# Matching an Antibody to a Mixed Surface on a Corynebacterium Protein

## The chemical problem

How does one antibody surface satisfy greasy, acidic and basic patches at once? That is the problem posed by this site on the DUF3887 domain-containing protein from Corynebacterium. The binder is an antibody Fv, with one heavy and one light variable domain, each numbered sequentially from its first residue.

Target sequence: MTATKTTHIAELGEKFLRHIINGEEAETVSMISPKLRKALPWSTIYSVWEDVLTETGAFESFDDTQVTSLGGTRTKEPTSQKLLSKILGTSLVITTLKHEAGEWMARVAFDRHENVIGLLILPVDATEFPF

Starting antibody: VH: QVQLQQSGPGLVKPSGTLSLTCAVSGASSEDAAAYSWVRQSPGRGLEWIGGIIPFLGIAYSPSLKSRVTMSVDQPKNQFSLHLTSVTAADTAVYYCARGEGGLGYWGQGTLVTVSS VL: DIQLTQSPSSLSVSVGDRVTITCRASQALSNNLAWYQQKPGKAPKLLLYAVDNLESGVPSRFSGSGSGTDFTLTISSLQPEDFATYYCQHGALTRFFGGGTKVEIK

The two are predicted to dock like this:
């Protein structure tokens, strides 16, 4: 992956998260792969985001945003292995969400068409996750 | 119609591993449901153990996270619980549950006794 | 960590009474709050989700309200089948249950 393409994918990952942070439903959904919109509906995404805000307060900034290949960070306990097997060689954006009272690790998976196919928001010390 | 059927042993020796499986029928594995394990000690309240929302996240109870693992087998439409290093304090009825806004579907419950 | 305190822990009531059960949080919560009914030997049954949304098949005598740190389940006119233990629960992924409220005859 070239440096220009890596920078572009990182920006898409933060853009996706920014839409969630700002409560922008249409913009968030437009970035999600049509194949996964039933699995990643806005109501579910925003419910998880509300829990993040409840636990750690308002969002402040991203930190240490990185891009890697999706298969390189996968644990042995995949939750959607059937769908993930169709997207080999895709990108994963990993960033830290800094909040008033804590931090979270966000992981945003993209397919080859630059659509979102997965989102994780985890404690920064999490060691087991599907991608 | 969604149904959850639990399976697994009801007796586990101390320091062993508690392992339970929940088979889901009548539901698509592609929807945004949360899949959870919840337990209830005799005469006590409900305690959430952990949960999975496919494509979105996995979380475990802070008090149990060092000993708990959950997994989903999507081809079989099953999800499982493994709790290691069990003691008598882990004796409880264990429920699997599924839902989107709340946990609307529950398994029948499995009494697991930790005893020598 | 979020703690949910239900009150009262138990109450004795008659059929037809209006019943109010409170769930109080140690910190302000989102509206990811659900209520469950449990009878002895049975799995919990979802009554309400997202504070005030009635689950399909649940009688309209059940209602929910609240925000922030204080949430309430109300049964407008208690029926014989409503004697049970009731639990509140917060969260969509990470979940926390209240300690329960036992609603008894008399």
């Amino acid at each position: 992956m070239t440096a220009t393409k890596t920078t572009h994918i990182a920006e898409l990952g933060e853009k996706f998260l920014r839409h969630i942070i700002n409560g922008e439903e249409a913009e968030t959904v437009s970035m999600i792969s049509p194949k996964l919109r039933k699995a990643l509906p806005w109501s579910t995404i925003y419910s998880v985001w509300e829990d993040v805000l409840t636990e750690t307060g308002a969002f402040e900034s991203f930190d240490d945003t990185q891009v890697t290949s999706l298969g390189g960070t996968r644990t042995k306990e995949p939750t959607s292995q059937k769908l993930l097997s169709k997207i080999l060689g895709t990108s994963l954006v990993i960033t830290t969400l800094k909040h008033e009272a804590g931090e979270w690790m966000a992981r945003v998976a993209f397919d080859r068409h630059e659509n979102v196919i997965g989102l994780l928001i985890l404690p920064v010390d999490a060691t087991e996750f599907p991608f | 119609q969604v149904q959850l059927q639990q399976s697994g042993p009801g007796l586990v020796k101390p320091s062993g591993t508690l392992s339970l499986t929940c088979a889901v029928s009548g539901a698509s594995s592609e929807d945004a449901a949360a899949y959870s394990w919840v337990r209830q000690s005799p005469g006590r309240g409900l305690e959430w153990i952990g949960g999975i929302i496919p494509f979105l996240g996995i979380a475990y109870s802070p008090s149990l996270k060092s000993r708990v693992t959950m997994s989903v087998d999507q081809p079989k439409n099953q999800f499982s619980l493994h709790l290691t290093s069990v003691t008598a304090a882990d004796t409880a009825v264990y429920y699997c549950a599924r839902g989107e806004g709340g946990l609307g579907y529950w398994g029948q419950g499995t009494l697991v006794t930790v005893s020598s | 960590d979020i703690q949910l305190t239900q009150s009262p822990s138990s109450l004795s009531v008659s059929v037809g009474d209006r019943v109010t059960i409170t769930c109080r949080a140690s910190q302000a919560l989102s509206n990811n709050l659900a209520w469950y009914q449990q009878k002895p030997g049975k799995a919990p049954k979802l009554l309400l989700y997202a504070v005030d949304n009635l689950e399909s098949g649940v009688p309209s005598r059940f209602s929910g309200s609240g925000s922030g740190t204080d949430f309430t389940l109300t049964i407008s006119s208690l029926q014989p089948e409503d004697f049970a233990t009731y639990y509140c629960q917060h969260g969509a992924l990470t979940r926390f249950f209240g300690g329960g409220t036992k609603v008894e005859i008399k």

On the target, Leu36, Leu40, Ile45, Val48 and Leu119 offer a hydrophobic surface. Glu50, Asp51 and Glu55 bring negative charge nearby, Lys38 brings positive charge, and the backbone offers hydrogen-bonding groups. In the starting model, the heavy chain covers most of the greasy part, with Phe55 and Leu56 at its center, while the light chain faces the acidic part and Thr54.

Everything said here about structure and binding is calculated by computer; none of it has been measured in a laboratory. Each candidate is compared with the parent sequence, meaning the best design so far.

## Light S30E

What happens when light Ser30, in the first light-chain loop, becomes Glu beside the target's Glu50? The candidate is superior by the score and becomes the parent sequence. Ser30 rests against Glu50 and its backbone hydrogen-bonds to Thr54. Glu30 keeps both contacts but sets like charge near Glu50, while light Ile2 gains contact with Thr54. Like charges normally repel, so the contacts do not clearly explain the gain.

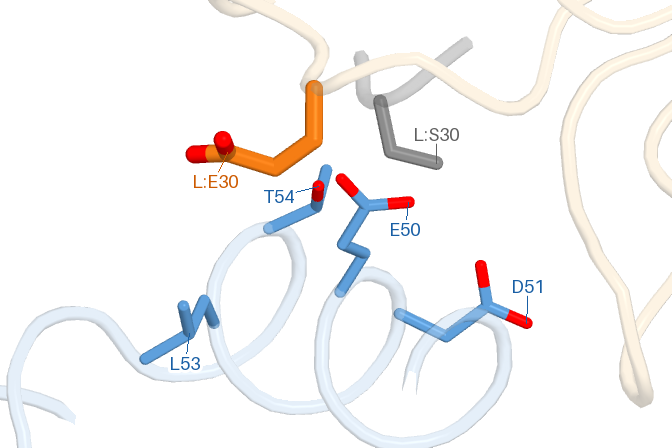
Light S30E, with the old side chain in gray, the new one in orange and target residues including Glu50 and Thr54 in blue. In every panel, a dashed line is a polar contact in that particular model; the text follows the consensus of the predictions, so the two can differ.

## Heavy I58V/light A28G/light L29M

Can three light-touch positions, heavy Ile58 and light Ala28 and Leu29, change to Val, Gly and Met together? This candidate is far inferior by the score, and the parent sequence stays. In the parent, heavy Ile58 only grazes the target's Leu122, and the two light residues only graze Thr54. The model finds no dependable placement for the variant, so its new contacts cannot be read, nor the drop pinned on one mutation.

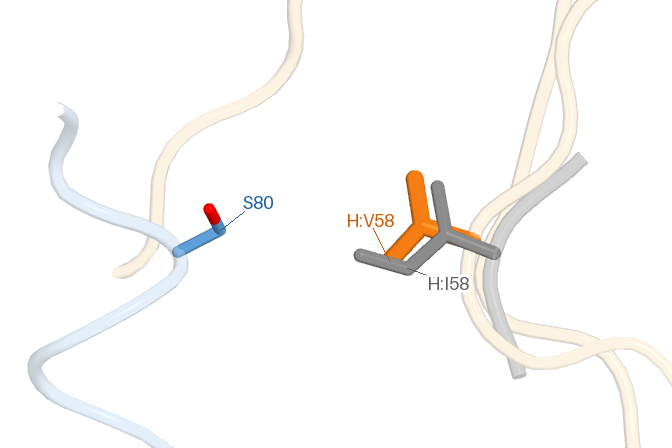
Heavy I58V laid onto the earlier design's pose, with the target's Ser80 drawn.

## Heavy A32M/heavy I58E/light A28N

What if heavy Ala32 becomes Met, heavy Ile58 becomes Glu and light Ala28 becomes Asn? Computed binding goes down sharply, and the parent sequence is kept. Heavy Ala32 lies against the target's Ala39 and Pro41, and its backbone pairs with that of Lys38. The other two positions make only slight contact, with Leu122 and Thr54. Met may be too large for Ala32's place, but that is an inference: the binding pose is again unreliable, and the mutations are not separated.

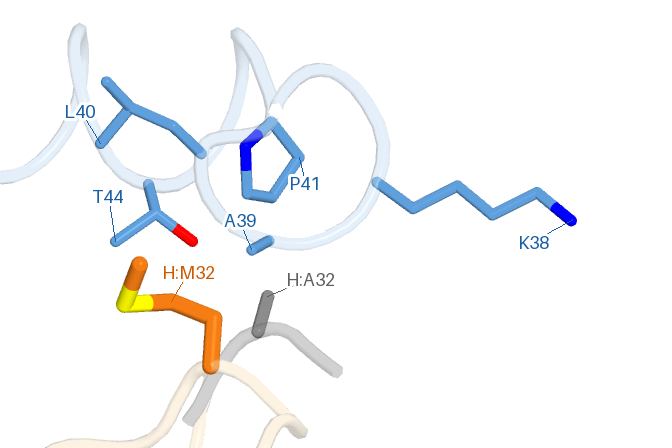
Heavy A32M, with target residues including Lys38, Ala39 and Pro41 drawn.

## Heavy D31N

Does heavy Asp31, in the first heavy-chain loop, need its negative charge? Replaced by Asn, it leaves computed binding about level, and the parent sequence stays. Asp31 forms a salt bridge with the target's Lys38; neutral Asn31 cannot, and makes only faint contact with Lys38 and Ala39. The likely inference is that this salt bridge adds little to the predicted binding.

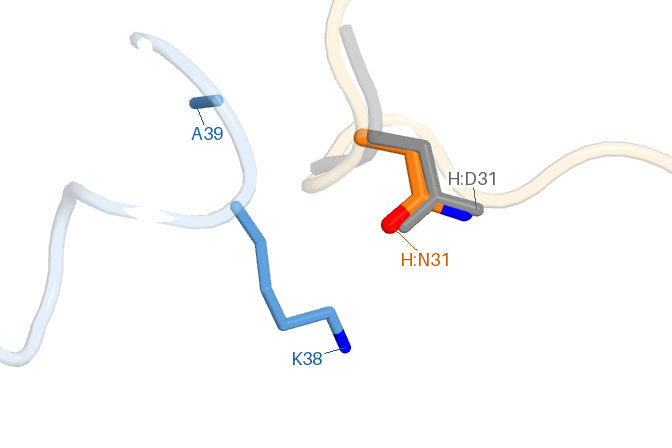
Heavy D31N, with the target's Lys38 and Ala39 drawn.

## Heavy D31S/heavy G57A/light G91R

How does the interface take Ser at heavy 31, Ala at heavy 57 and Arg at light 91? By the score the candidate is far inferior, so the parent sequence is unchanged. Asp31 bridges to the target's Lys38, heavy Gly57 skims Leu120 and Ile121, and light Gly91 sits near Asp51. Both glycine replacements add bulk, which may be disruptive, though the trial cannot say which mutation matters. With no trustworthy pose, even Arg91's possible attraction to Asp51 remains unseen.

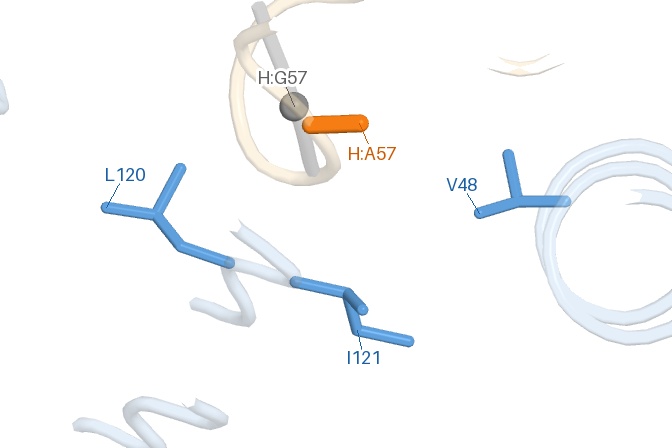
Heavy G57A, with the target's Val48, Leu120 and Ile121 drawn.

## Light T94R

Would a positive charge at light 94, in the third light-chain loop, exploit the acidic patch? With Arg in place of Thr, the candidate scores about the same as the parent sequence, which is retained. Thr94 makes marginal contact with the target's Asp51 and Glu55, whereas Arg94 forms a salt bridge with Glu55. Meanwhile, heavy Leu56 loses a backbone hydrogen bond with Ile121. One plausible inference is that this loss offsets the new attraction.

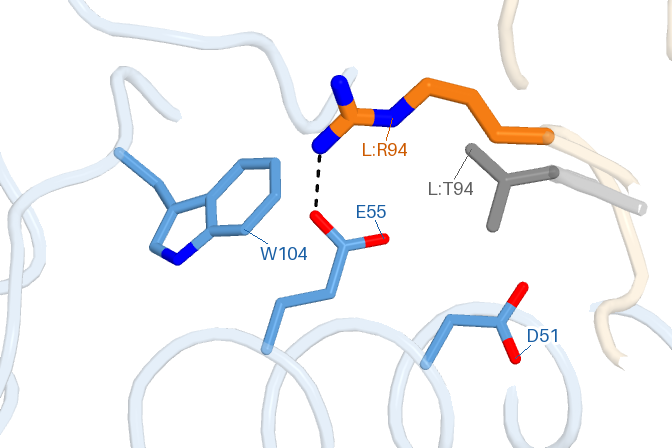
Light T94R, with the target's Asp51, Glu55 and Trp104 drawn.

## Light E30N

What does Asn offer at light 30, where the parent sequence now has Glu? Computed binding goes up, and Asn30 is carried forward. Glu30 places like charge near the target's Glu50. Asn30 still rests against Glu50, but its side chain also hydrogen-bonds to that residue's backbone, and it forms hydrogen bonds with Asp51 and Thr54. These probably outweigh the contacts lost by light Ile2, His90 and Leu93. Removing charge cannot be the whole answer, since neutral Ser ranked below Glu here.

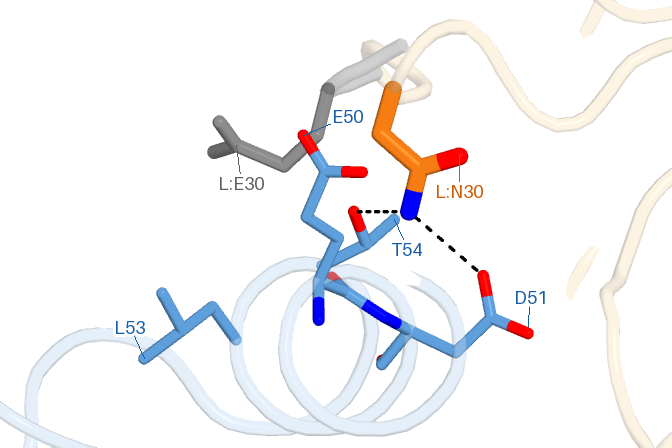
Light E30N, with target residues including Glu50, Asp51 and Thr54 drawn.

## Light A92L

Is there room for a larger hydrophobic side chain at light 92? Leu in place of Ala is inferior by the score, and the parent sequence remains. Ala92 nestles against the target's Ser47, and its backbone hydrogen-bonds to Asp51. Leu92 keeps the backbone bond but loses the contact with Ser47, while heavy Ile53 loses its contact with Thr44. The inference is that the added bulk suits this spot poorly.

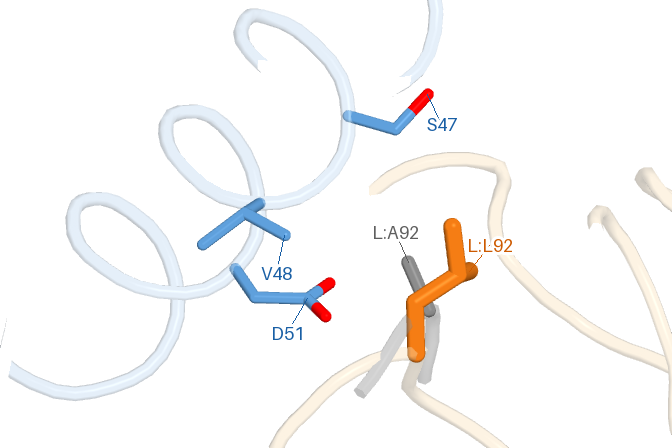
Light A92L, with the target's Ser47, Val48 and Asp51 drawn.

## Heavy E30Y

Can an aromatic ring replace heavy Glu30, at the edge of the first heavy-chain loop? Computed binding goes down with Tyr, and the parent sequence holds. Glu30 contributes through its backbone, which pairs with that of the target's Ala39. Tyr30 loses this bond and merely brushes Ala39. Contact with Leu40 shifts from heavy Leu56 to Phe55. The lost backbone bond is the likeliest reason for the decline.

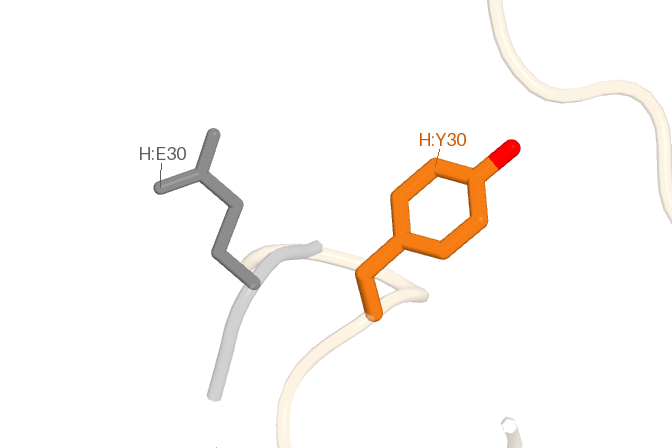
Heavy E30Y, with the old binder laid onto the new pose and no target residue close enough to be drawn.

## Heavy D31N, with light Asn30 present

Does heavy D31N behave differently now that light 30 is Asn? Computed binding is again essentially unchanged, and the parent sequence keeps Asp31. The salt bridge with the target's Lys38 disappears as before, leaving slight contact with Lys38 and Ala39. This supports the earlier inference that the charge pair matters little to the score.

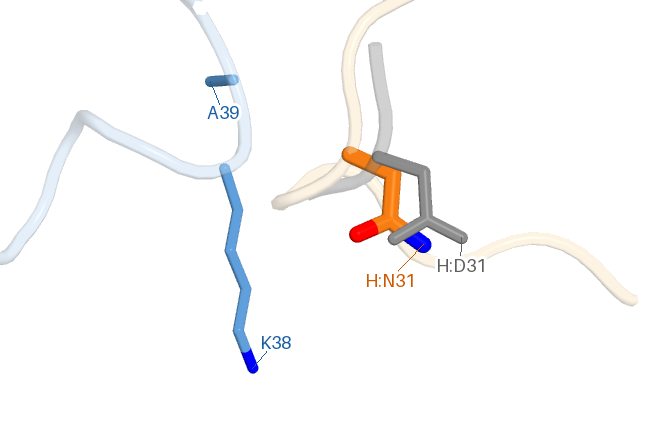
Heavy D31N in the later parent, with the target's Lys38 and Ala39 drawn.

## Heavy D31N/light Q27T/light T94R

What if heavy D31N and light T94R are joined by Thr at light 27? The candidate is superior by the score, and all three mutations enter the parent sequence. Asn31 gives up the salt bridge with Lys38, and Thr27 gives up a side-chain hydrogen bond to the backbone of Thr54. Arg94 now lies against the target's Trp104, while heavy Phe55 gains contact with Leu40 and Leu56 with Ile45. These added contacts may outweigh the losses, but the gain belongs to the group: D31N and T94R were each neutral alone, and Q27T is untested alone.

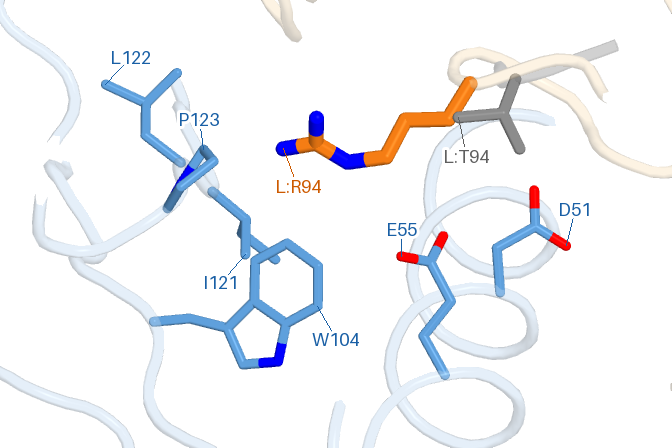
Light T94R within the triple mutation, with target residues including Glu55 and Trp104 drawn.

## Heavy E30Y/heavy F55L/light T27Q

How do Tyr at heavy 30, Leu at heavy 55 and Gln restored at light 27 work together? They make the candidate inferior by the score, so the parent sequence stays. Tyr30 loses the backbone bond with the target's Ala39. Leu55 keeps its backbone bond with Leu119 but loses Phe55's contacts with Leu36, Ala39, Leu40 and Lys86. Gln27 regains the bond to Thr54's backbone, evidently without making up the difference. Heavy Ala32 also loses contacts with Lys38 and Ala39. E30Y's earlier decline makes it a reasonable suspect, not a proven cause.

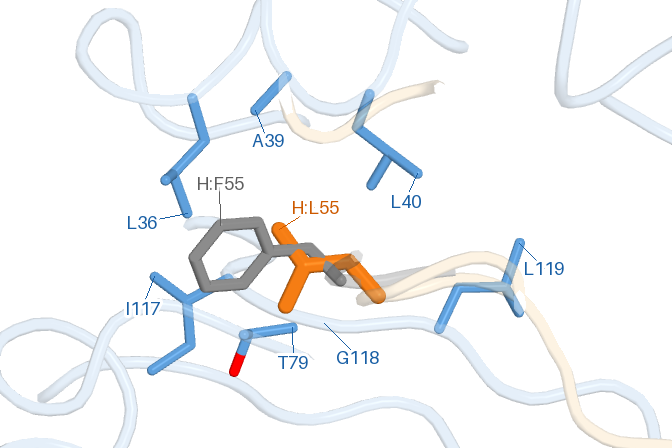
Heavy F55L within the first triple containing it, with target residues including Leu36, Leu40 and Leu119 drawn.

## Heavy F55L/light T27Q/light H90F

What changes if heavy Glu30 stays, and Phe at light 90 accompanies F55L and T27Q? Computed binding is roughly level, and the parent sequence is retained. Leu55 keeps contact with the target's Leu40 and the backbone bond with Leu119. Gln27 bonds to Thr54's backbone, and Phe90 rests against Thr54, which His90 only grazes. Heavy Leu56 loses contact with Leu40. Gains and losses may balance, but the group cannot show how.

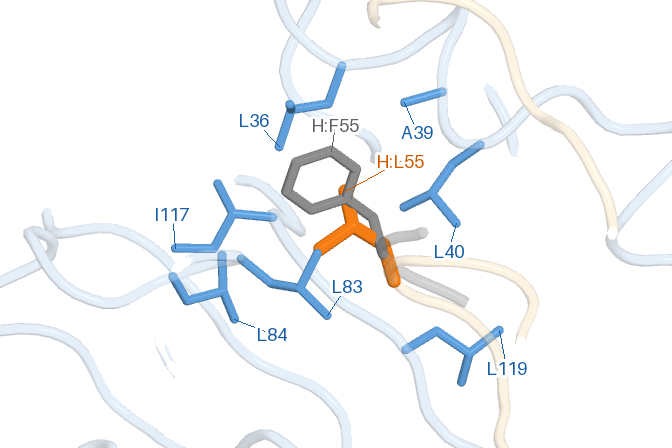
Heavy F55L alongside light T27Q and H90F, with target residues including Leu36, Leu40 and Leu119 drawn.

## Heavy E30Y/heavy F55L/light H90F

And if Tyr returns at heavy 30, with Leu55 and light Phe90? Computed binding goes down, leaving the parent sequence in place. Tyr30 has no lasting target contact, and Leu55 retains only its backbone bond with Leu119. Phe90 again rests against Thr54, but heavy Ala32 loses its backbone bond with Lys38 and its contact with Ala39. The lost heavy-chain contacts plausibly explain the decline, though the mutations' shares remain unknown.

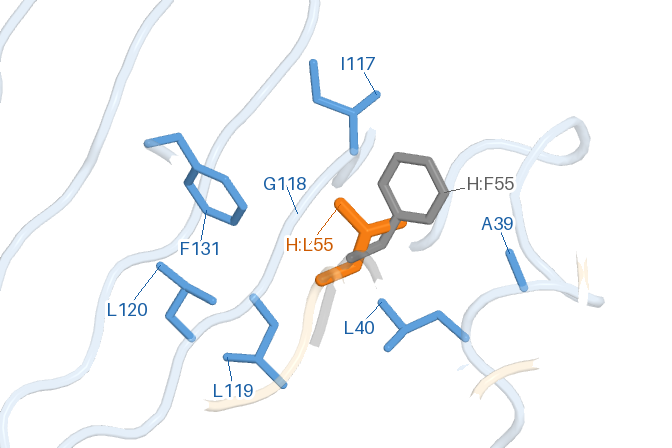
Heavy F55L alongside heavy E30Y and light H90F, with target residues including Ala39, Leu40 and Leu119 drawn.

## Heavy F55L

Does the greasy patch require an aromatic ring at heavy 55? Leu alone scores about the same as Phe, and the parent sequence keeps Phe55. Leu55 touches the target's Leu36, Leu40 and Leu84 and preserves the backbone bond with Leu119, though contacts with Ala39 and Lys86 go. The inference is that hydrophobic character matters more here than aromaticity.

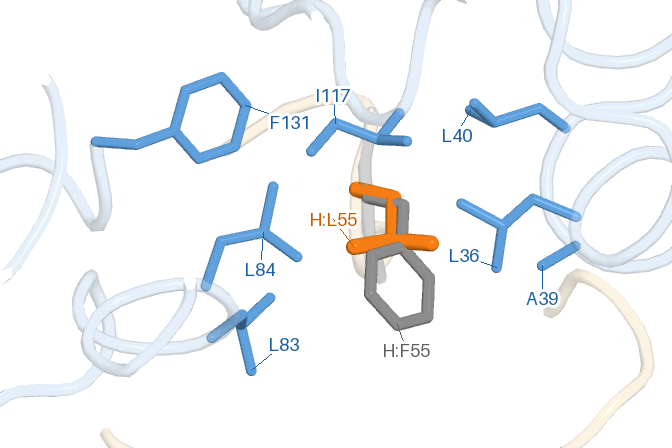
Heavy F55L on its own, with target residues including Leu36, Leu40 and Leu84 drawn.

## Heavy E30M/heavy I53L/light A28Y

Can Met at heavy 30, Leu at heavy 53 and Tyr at light 28 be accommodated together? The candidate is far inferior by the score, and the parent sequence stands. Met30 loses the backbone bond with the target's Ala39, Leu53 has weaker contact with Thr44 than Ile53, and Tyr28 still only grazes Thr54. Heavy Ala32 and Phe55 also lose contacts, which small gains by heavy Asn31 and light Leu93 do not seem to repay. No single mutation can be blamed.

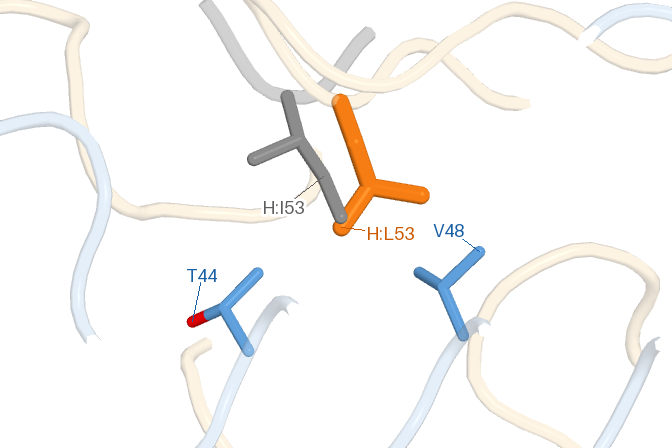
Heavy I53L, with the target's Thr44 and Val48 drawn.

## The best design

Which sequence stands at the end? It is the parent carrying heavy D31N and light Q27T, S30N and T94R, and its predicted binding is far superior to the start.

Final antibody: VH: QVQLQQSGPGLVKPSGTLSLTCAVSGASSENAAAYSWVRQSPGRGLEWIGGIIPFLGIAYSPSLKSRVTMSVDQPKNQFSLHLTSVTAADTAVYYCARGEGGLGYWGQGTLVTVSS VL: DIQLTQSPSSLSVSVGDRVTITCRASTALNNNLAWYQQKPGKAPKLLLYAVDNLESGVPSRFSGSGSGTDFTLTISSLQPEDFATYYCQHGALRRFFGGGTKVEIK

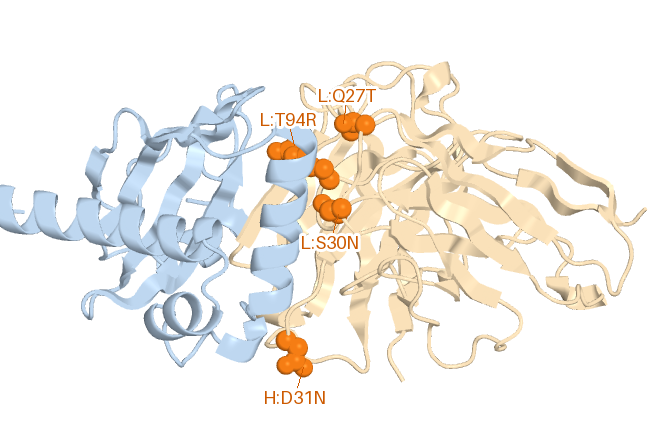
The whole final complex, with the target in pale blue, the binder in pale orange and the side chains that differ from the start as orange spheres.

## What this target wants from a binder

The predictions favor a hydrophobic heavy-chain center. Position 55 accepts Phe or Leu against Leu36 and Leu40, while Leu56 and Ile53 supply further greasy contact. Leu56 was never varied, and Ile53 changed only within a poor group. Heavy Glu30 is worth keeping for its backbone bond with Ala39: Tyr is inferior alone, and every group replacing Glu30 also declines. At heavy 31, Asp and Asn are nearly interchangeable.

On the light chain, position 30 favors a compact polar side chain that can hydrogen-bond around Glu50, Asp51 and Thr54; Asn ranks above Glu, and Glu above Ser. Position 92 favors small Ala over Leu. Arg is tolerated at 94, where it can reach Glu55 or Trp104, but its own benefit is unproven. Light 27 remains open, since Thr and Gln were compared only within groups.

What is best avoided? The predictions warn against extra bulk at light 92 and loss of the heavy Glu30 backbone contact. They also counsel caution at heavy 32, 57 and 58 and light 28, 29 and 91, where changes appear only in groups that fare far worse, leaving the individual culprits unknown.